# Reading the interface between a minibinder and StrG

The target is StrG, a streptomycin biosynthesis protein from actinomycetes, or possibly one domain of it. Its binding site consists mostly of loops that mix acidic and hydrophobic side chains.

Target sequence: MRPTVHQYDQGKFDFAAAFREIYRVDDLSTLHADSPMEVLTWQTDQATVFHRQFYAAFDEHIRSRYRGFVAAVAPKVLGTGEFCFQRVPTVRVHLPGNLAVGEFHTDGDYNHKQREVNFWVPVTPTWGSNSVWIEQELGQHDYAPVSLAPGEMIVFDAVNWSHGNKINETGACRVSFDFRCIRLSEYEETGLRSVDAGKGMWIGDYFDVLTEQELAGAGGTQAA

Starting binder, 81 residues: SKETRYSPSEKIKIRELLIRKLRKLAEEVKEALRSGEITREEAEEILRDLIDYMVRRNGPALGARLLRREFERLADELLDE

Structure prediction before any mutation:
């Protein structure tokens, strides 16, 4: 799937407000201002205090909104078929001066072997070196920054479409989350585990399915 | 082309950042070694694991053999300080 920008109802799904509440800040772009700037190791690059606070707050403060968001946006991208989705999204906090993931890659290099559709959702504005960079044509390594505002997201085949980060030189912290969906008609269990979290890449661990009630609440087609 | 990934100046900045990450971990490891939380062998393994990770993640852009050689030398020097 070629990278495409989609819009969503930010008023209904105000993730920025939720993140500000969790972190107790007025401005997410300056998260680093209340903590000493430091060079992150690989052990801490995806495990900062901000990552831990997000995951600790997820079930109580984010989960219902996130599942409602998936119900609202995924069918418009995937079509009318059933799908599974990443149960707990990956949060990204790209602090100024750090290189988050590092080298440009495909997620197929990191045990993502299924036909995943990746949804990348900024919670702060993204531009230049604080954005994700995605090749514009498959396999051409012609990377460009993804410039988005909250209320926009980019959807792409991260398993095959190379992407990465640069050292964030914008002076602004970038906060985003991403999640994967698989159409059930294309779902194939591999027995692999996620590299970062060790979750089994199957329905019941890394992946989940929405309830009929959740789908009906989003305006999806419902027989009953 | 491979030249659109990172410019020469970006590669230099990334290498400098990786050196700073290695120095930071070495400081933490040396404190744990000094306090008796870990052995010298464990300290060496921790630094080797970071170097393996850095080479895996950044080797295609920066040159895997050169990066590993330089960082192994630096890690040895840092542990001996």
């Amino acid at each position: 799937m070629r990278p495409t920008v989609h819009q969503y109802d930010q008023g209904k799904f105000d993730f920025a407000a939720a993140f500000r509440e969790i972190y107790r800040v007025d401005d997410l772009s300056t998260l680093h201002a209340d903590s000493p700037m430091e060079v992150l190791t690989w052990q801490t690059d995806q495990a900062t205090v901000f990552h831990r606070q997000f995951y600790a707050a997820f079930d109580e403060h984010i989960r219902s909104r996130y599942r409602g968001f998936v119900a609202a946006v995924a069918p418009k991208v995937l079509g009318t078929g059933e799908f599974c989705f990443q149960r707990v999204p990956t949060v990204r906090v790209h602090l100024p001066g750090n290189l988050a993931v590092g080298e440009f890659h495909t997620d197929g290099d990191y045990n993502h072997k299924q036909r995943e559709v990746n949804f990348w959702v900024p919670v702060t504005p993204t531009w230049g070196s604080n954005s994700v960079w995605i090749e514009q044509e498959l396999g051409q390594h012609d990377y460009a920054p993804v410039s988005l505002a909250p209320g926009e997201m980019i959807v792409f085949d991260a398993v095959n479409w190379s992407h990465g980060n640069k050292i964030n030189e914008t002076g602004a912290c970038r906060v985003s989350f991403d999640f994967r969906c698989i159409r059930l008609s294309e779902y194939e269990e591999t027995g692999l585990r996620s590299v970062d979290a060790g979750k089994g890449m199957w329905i019941g661990d890394y992946f989940d399915v929405l309830t009929e009630q959740e789908l009906a609440g989003a305006g999806g087609t419902q027989a009953a | 082309s491979k030249e659109t990934r990172y410019s020469p100046s970006e590669k230099i900045k990334i290498r400098e950042l990786l050196i700073r990450k290695l120095r930071k971990l070495a400081e933490e490891v040396k404190e744990a070694l000094r306090s008796g939380e870990i052995t010298r062998e464990e300290a060496e393994e921790i630094l080797r694991d970071l170097i393996d990770y850095m080479v895996r993640r950044n080797g295609p852009a920066l040159g895997a053999r050169l990066l590993r050689r330089e960082f192994e030398r630096l890690a040895d020097e840092l542990l001996d300080e």

Every structure and every change in binding here is computed, not measured. Each mutation is in the binder, and each mutant is compared with the reference, the best design so far. Mutations carry forward only when their mutant becomes the reference.

## The N-terminal loop and helix 1

Briefly, what does Arg5Gly do to binding?

Result: It improves predicted binding, and this mutant becomes the reference. The loop arginine lies against target Phe104, His141 and Tyr143, whereas glycine only grazes that area. Binder Arg57 also loses a backbone hydrogen bond, so the contacts do not explain the gain.

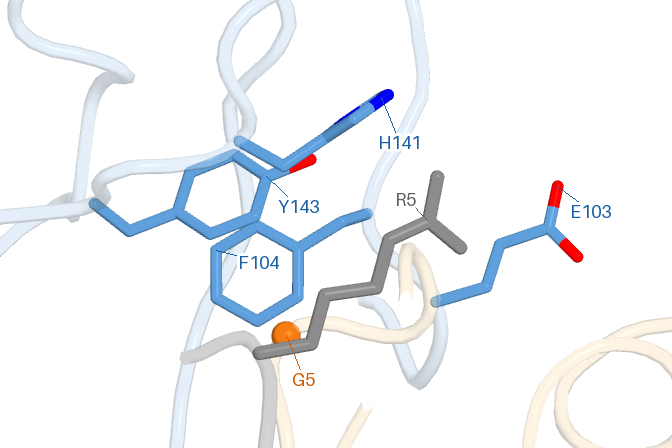
Arg5Gly, with the old side chain gray, the new residue orange, and target Glu103, Phe104, His141 and Tyr143 blue. Throughout, dashed lines are the polar contacts of just the one model drawn; the text goes by what most predictions agree on, which may be fewer bonds.

Is the mutant combining Gly5Ser and Lys21Leu worth pursuing?

Result: No, it is predicted to bind far worse. In helix 1, binder Lys21 forms a salt bridge with target Asp45 and a hydrogen bond with target Asn98. Leucine can make neither, and the mutant has no reliable pose, though this pair cannot separate the two mutations' effects.

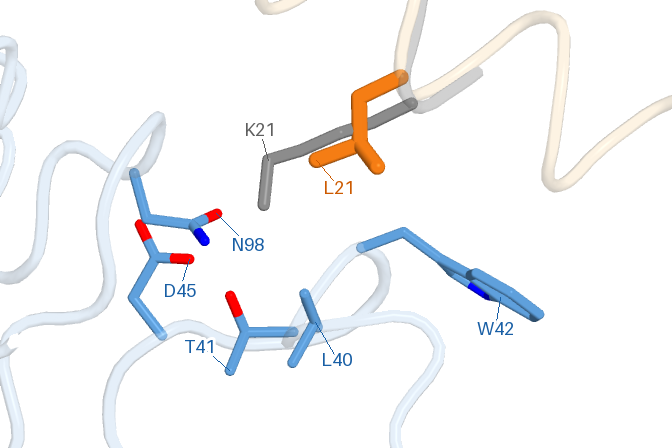
Lys21Leu laid onto the reference pose, with target Leu40, Thr41, Trp42, Asp45 and Asn98.

Could you say whether Leu25Val is a favourable change?

Result: The prediction is unfavourable. From helix 1, leucine just reaches target Trp42 and Gln43, while valine makes no lasting contact. Its shorter reach or lower helix propensity may be responsible.

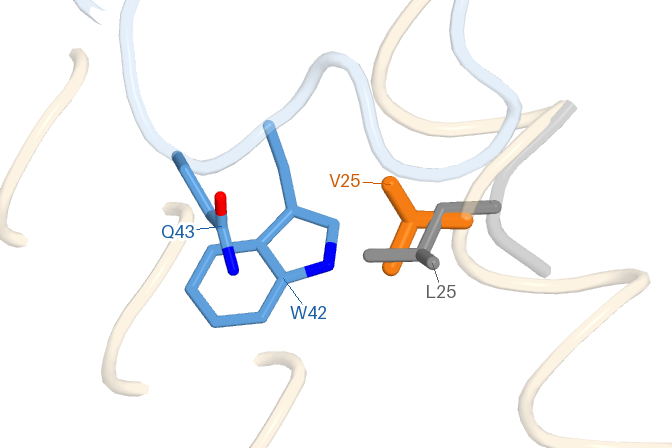
Leu25Val beside target Trp42 and Gln43.

## The helices along the target's loops

Would the Asn58Arg mutant lose grip on the target?

Result: Yes, its modelled grip loosens. The helix 2 asparagine brushes target Leu99 and Gly102, and arginine settles against that leucine. Placing a charge beside a hydrophobic side chain may cost more than the contact returns.

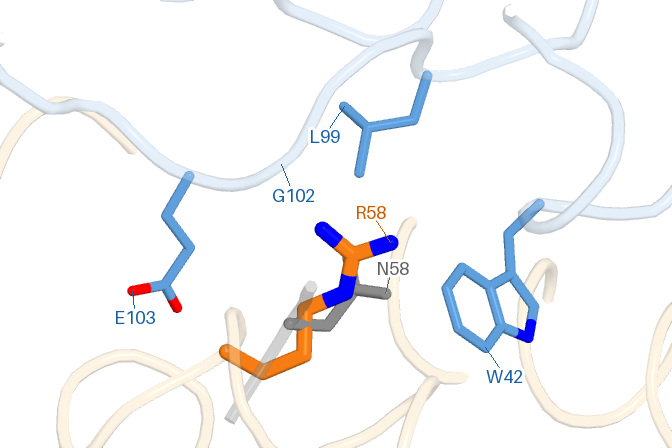
Asn58Arg with target Trp42, Leu99, Gly102 and Glu103.

Does binding get worse or better with Leu17His and Tyr53Leu together?

Result: Worse, by prediction. Histidine gains a hydrogen bond to target Asp45 but gives up leucine's packing on target Ile167, and binder Lys21 loses its bond to target Asn98. Binder position 53 still meets target Thr44. Either mutation could be responsible.

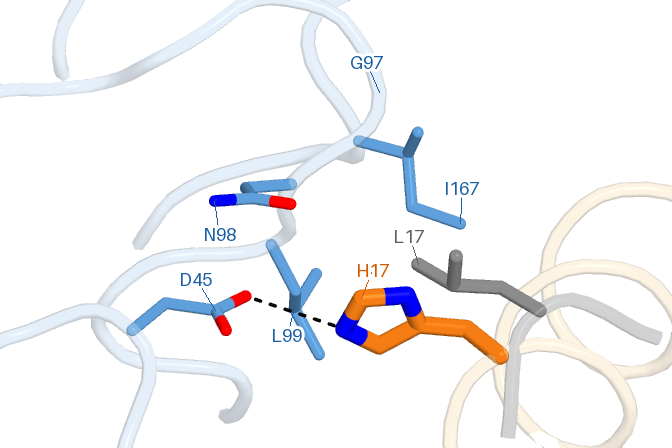
Leu17His among target Asp45, Gly97, Asn98, Leu99 and Ile167.

What does Lys21Val do to binding?

Result: It greatly impairs predicted binding. Lysine's contacts with target Trp42, Asp45 and Asn98 give way to an uncertain pose. A short hydrocarbon presumably cannot replace a long side chain with a charged, hydrogen-bonding tip.

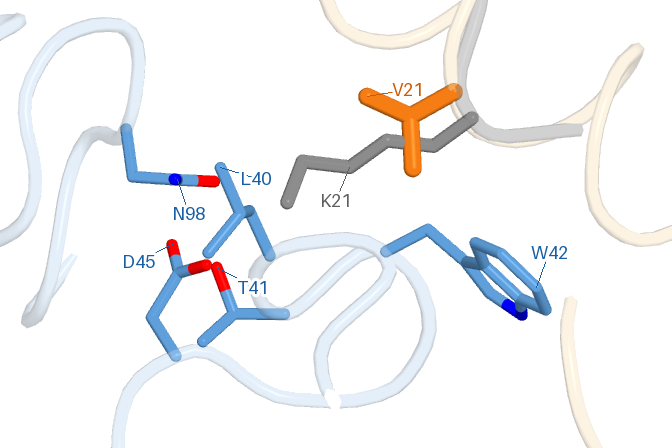
Lys21Val laid onto the reference pose, with target Leu40, Thr41, Trp42, Asp45 and Asn98.

Is Pro60Arg worth pursuing?

Result: Yes, it is predicted to bind better and becomes the reference. In helix 2, proline simply rests on target Glu103. Arginine keeps that contact, adds a backbone hydrogen bond to it, and forms a salt bridge with target Asp109. Binder Arg57 regains its backbone bond, and binder Lys2 engages target Gln140 and His141. This acidic patch probably welcomes both the positive charge and the backbone NH that proline lacks.

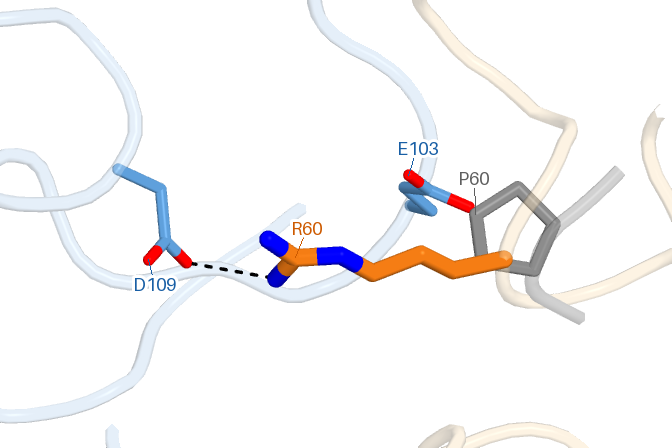
Pro60Arg beside target Glu103 and Asp109.

Would you call Leu50Ala a favourable change?

Result: It is about neutral in the prediction, so the reference stands. Both leucine and alanine only skim target Trp42 from helix 2, suggesting that the extra bulk contributes little.

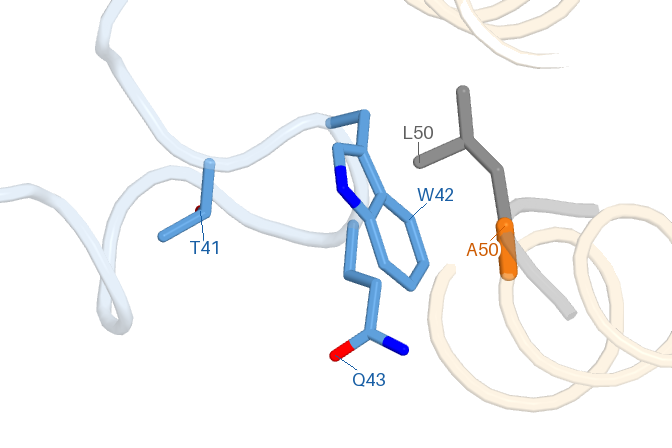
Leu50Ala with target Thr41, Trp42 and Gln43.

If Asn58Glu were made, would the binder lose grip?

Result: Yes, its grip is expected to loosen. Asparagine's light contacts give way to a negative charge near target Asp45, and binder Lys2 and Tyr6 each lose a hydrogen bond. Repulsion is plausible, but since arginine also fares worse, this position may simply prefer something compact and neutral.

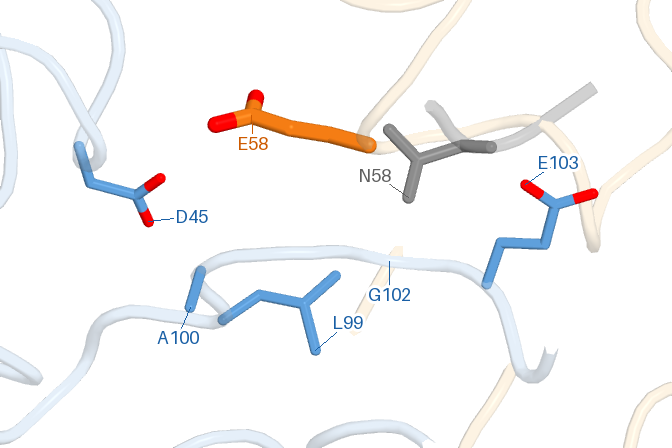
Asn58Glu among target Asp45, Leu99, Ala100, Gly102 and Glu103.

## Around target Phe104, His141 and Glu169

Does Tyr6Glu make binding worse or better?

Result: Far worse, by prediction. The loop tyrosine hydrogen-bonds to the backbone of target Gly102 and Asn165 while nestling against target Glu103, Phe104 and Lys166. Glutamate bonds to the backbone of target Phe104 instead and loses the lysine contact, apparently a poor exchange.

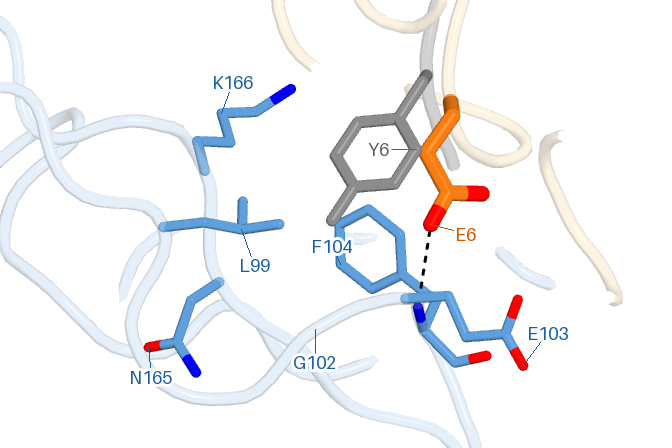
Tyr6Glu with target Leu99, Gly102, Glu103, Phe104, Asn165 and Lys166.

How does Glu3Arg affect binding?

Result: Negligibly, as computed. Either loop residue leans on target His141, although with arginine, binder Lys2 loses its contacts. Charge at this position seems to matter little.

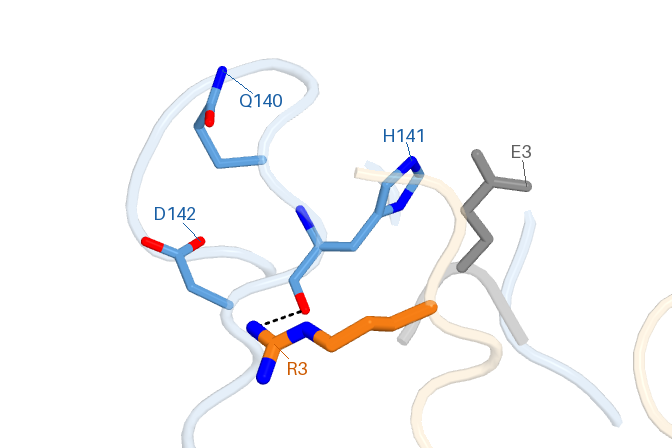
Glu3Arg beside target Gln140, His141 and Asp142.

Is the Lys13Asn mutant worth taking further?

Result: No, its predicted binding is far worse. The helix 1 lysine pairs with target Glu169, and with asparagine no dependable pose emerges. The shorter, neutral amide cannot form that salt bridge, which likely helps anchor the helix.

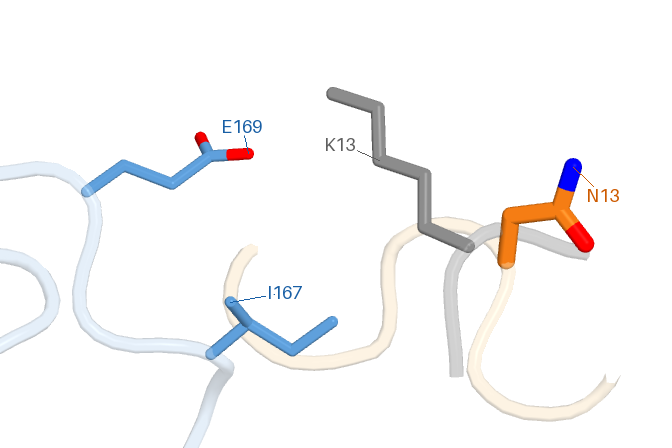
Lys13Asn laid onto the reference pose, with target Ile167 and Glu169.

Is Ala61Asn favourable for binding?

Result: No, it is computed to be unfavourable. In helix 2, alanine's backbone hydrogen-bonds to target Glu103, whereas asparagine merely touches that residue. Binder Lys2 also loses its bond to target Gln140. A larger side chain may hinder the backbone's approach.

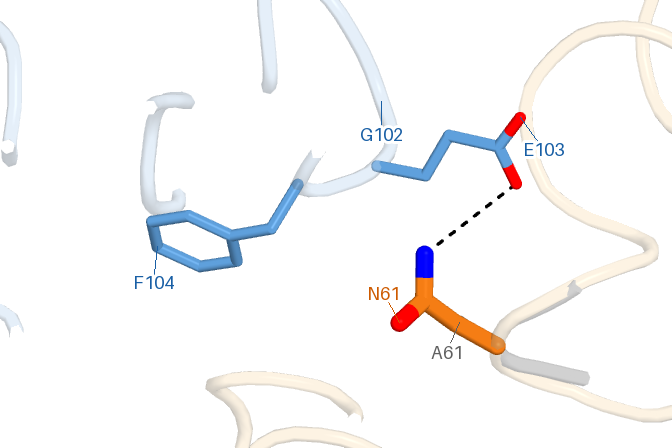
Ala61Asn with target Gly102, Glu103 and Phe104.

Would the binder lose grip with Tyr6Leu?

Result: Yes, its modelled grip loosens sharply. Leucine cannot reproduce tyrosine's bonds to target Gly102 and Asn165, and the binder can no longer be placed reliably. Together with the glutamate mutant, this suggests that the site wants ring and hydroxyl combined.

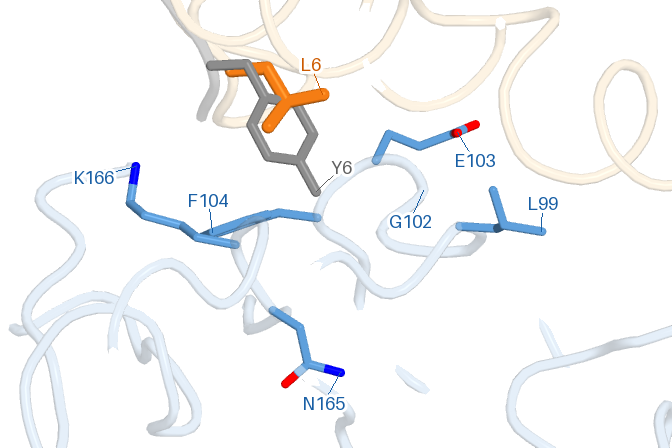
Tyr6Leu with target Leu99, Gly102, Glu103, Phe104, Asn165 and Lys166.

## The target's Trp42 loop and His141 edge

Does binding get worse or better with Lys21Leu alone?

Result: Much worse, by prediction. Lysine's contacts with target Thr41, Asp45 and Asn98 go, and no convincing pose remains. The loss therefore needs no help from Gly5Ser and, as with valine, probably reflects the missing charged tip.

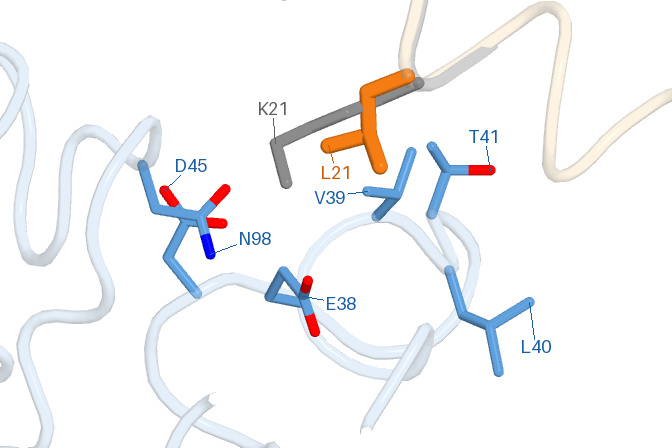
Lys21Leu laid onto the reference pose, with target Glu38, Val39, Leu40, Thr41, Asp45 and Asn98.

What do Lys24Ala and Leu50Ala together do to binding?

Result: They improve predicted binding, and both enter the reference. In helix 1, lysine lies against target Leu40 and Thr41, while alanine keeps only the leucine contact. Binder Ala50 now sits more closely against target Trp42. Since Leu50Ala alone is neutral, the gain appears to require Lys24Ala, by itself or in partnership. Smaller side chains may let this hydrophobic patch settle closer.

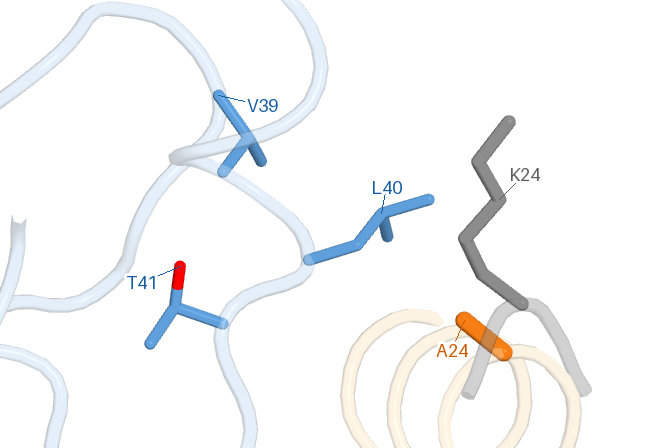
Lys24Ala beside target Val39, Leu40 and Thr41.

Is Tyr53Glu combined with Ala61His worth pursuing?

Result: No, it is expected to bind worse. Glutamate touches target Trp42 but forfeits tyrosine's packing on target Gln43 and Thr44, and its hydrogen bond to the latter. Binder positions 60 and 61 both lose backbone bonds to target Glu103. Neither mutation can be blamed separately.

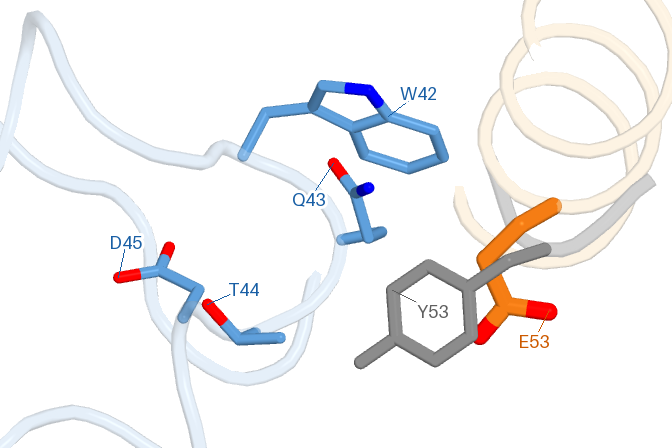
Tyr53Glu with target Trp42, Gln43, Thr44 and Asp45.

Could Lys2Arg be a favourable change?

Result: It is predicted to be neither helpful nor harmful. The loop lysine rests on target His141 and Asp142, which arginine only brushes, while binder Tyr53 gains a bond to the backbone of target Gln43. These shifts may offset each other.

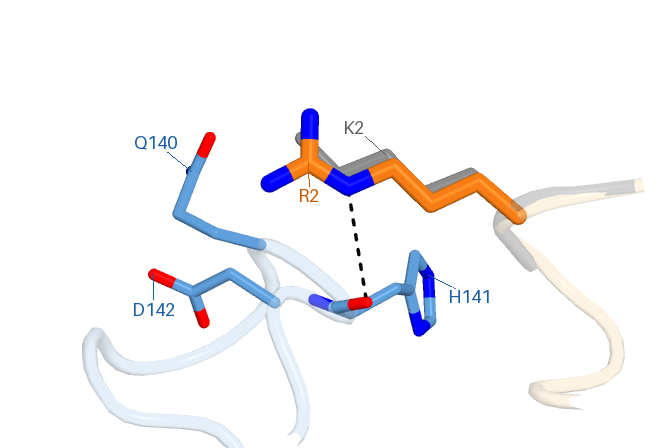
Lys2Arg beside target Gln140, His141 and Asp142.

## The whole interface

The best design carries Arg5Gly, Lys24Ala, Leu50Ala and Pro60Arg. It is predicted to bind far better than the start, with a confidently modelled interface.

Final sequence: SKETGYSPSEKIKIRELLIRKLRALAEEVKEALRSGEITREEAEEILRDAIDYMVRRNGRALGARLLRREFERLADELLDE

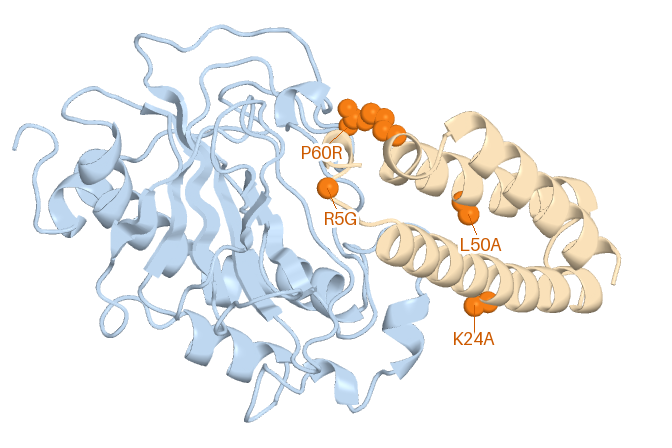
The final complex, with the target pale blue, the binder pale orange, and side chains that differ from the start as orange spheres.

So what does StrG want from a binder? The predictions favour positive side chains facing its acids: binder Lys13 at target Glu169, binder Lys21 at target Asp45, and binder Arg60 at target Asp109. Binder Arg56 and Arg57 likewise pair with target Asp196, though neither is varied here. Alongside the two lysines, binder Tyr6 appears to be a main anchor, combining aromatic packing with hydrogen bonds to the target's backbone.

Around these anchors, the favoured design keeps hydrophobic Ile14 and Leu17 against target Ile167, and its own Leu25 and Tyr53 along the target's Trp42 loop. Small residues suit binder positions 5, 24 and 61, and alanine suffices at 50. The predictions argue against replacing the binder's Tyr6, removing the charge at 13 or 21, or placing a long charged side chain of either sign at 58.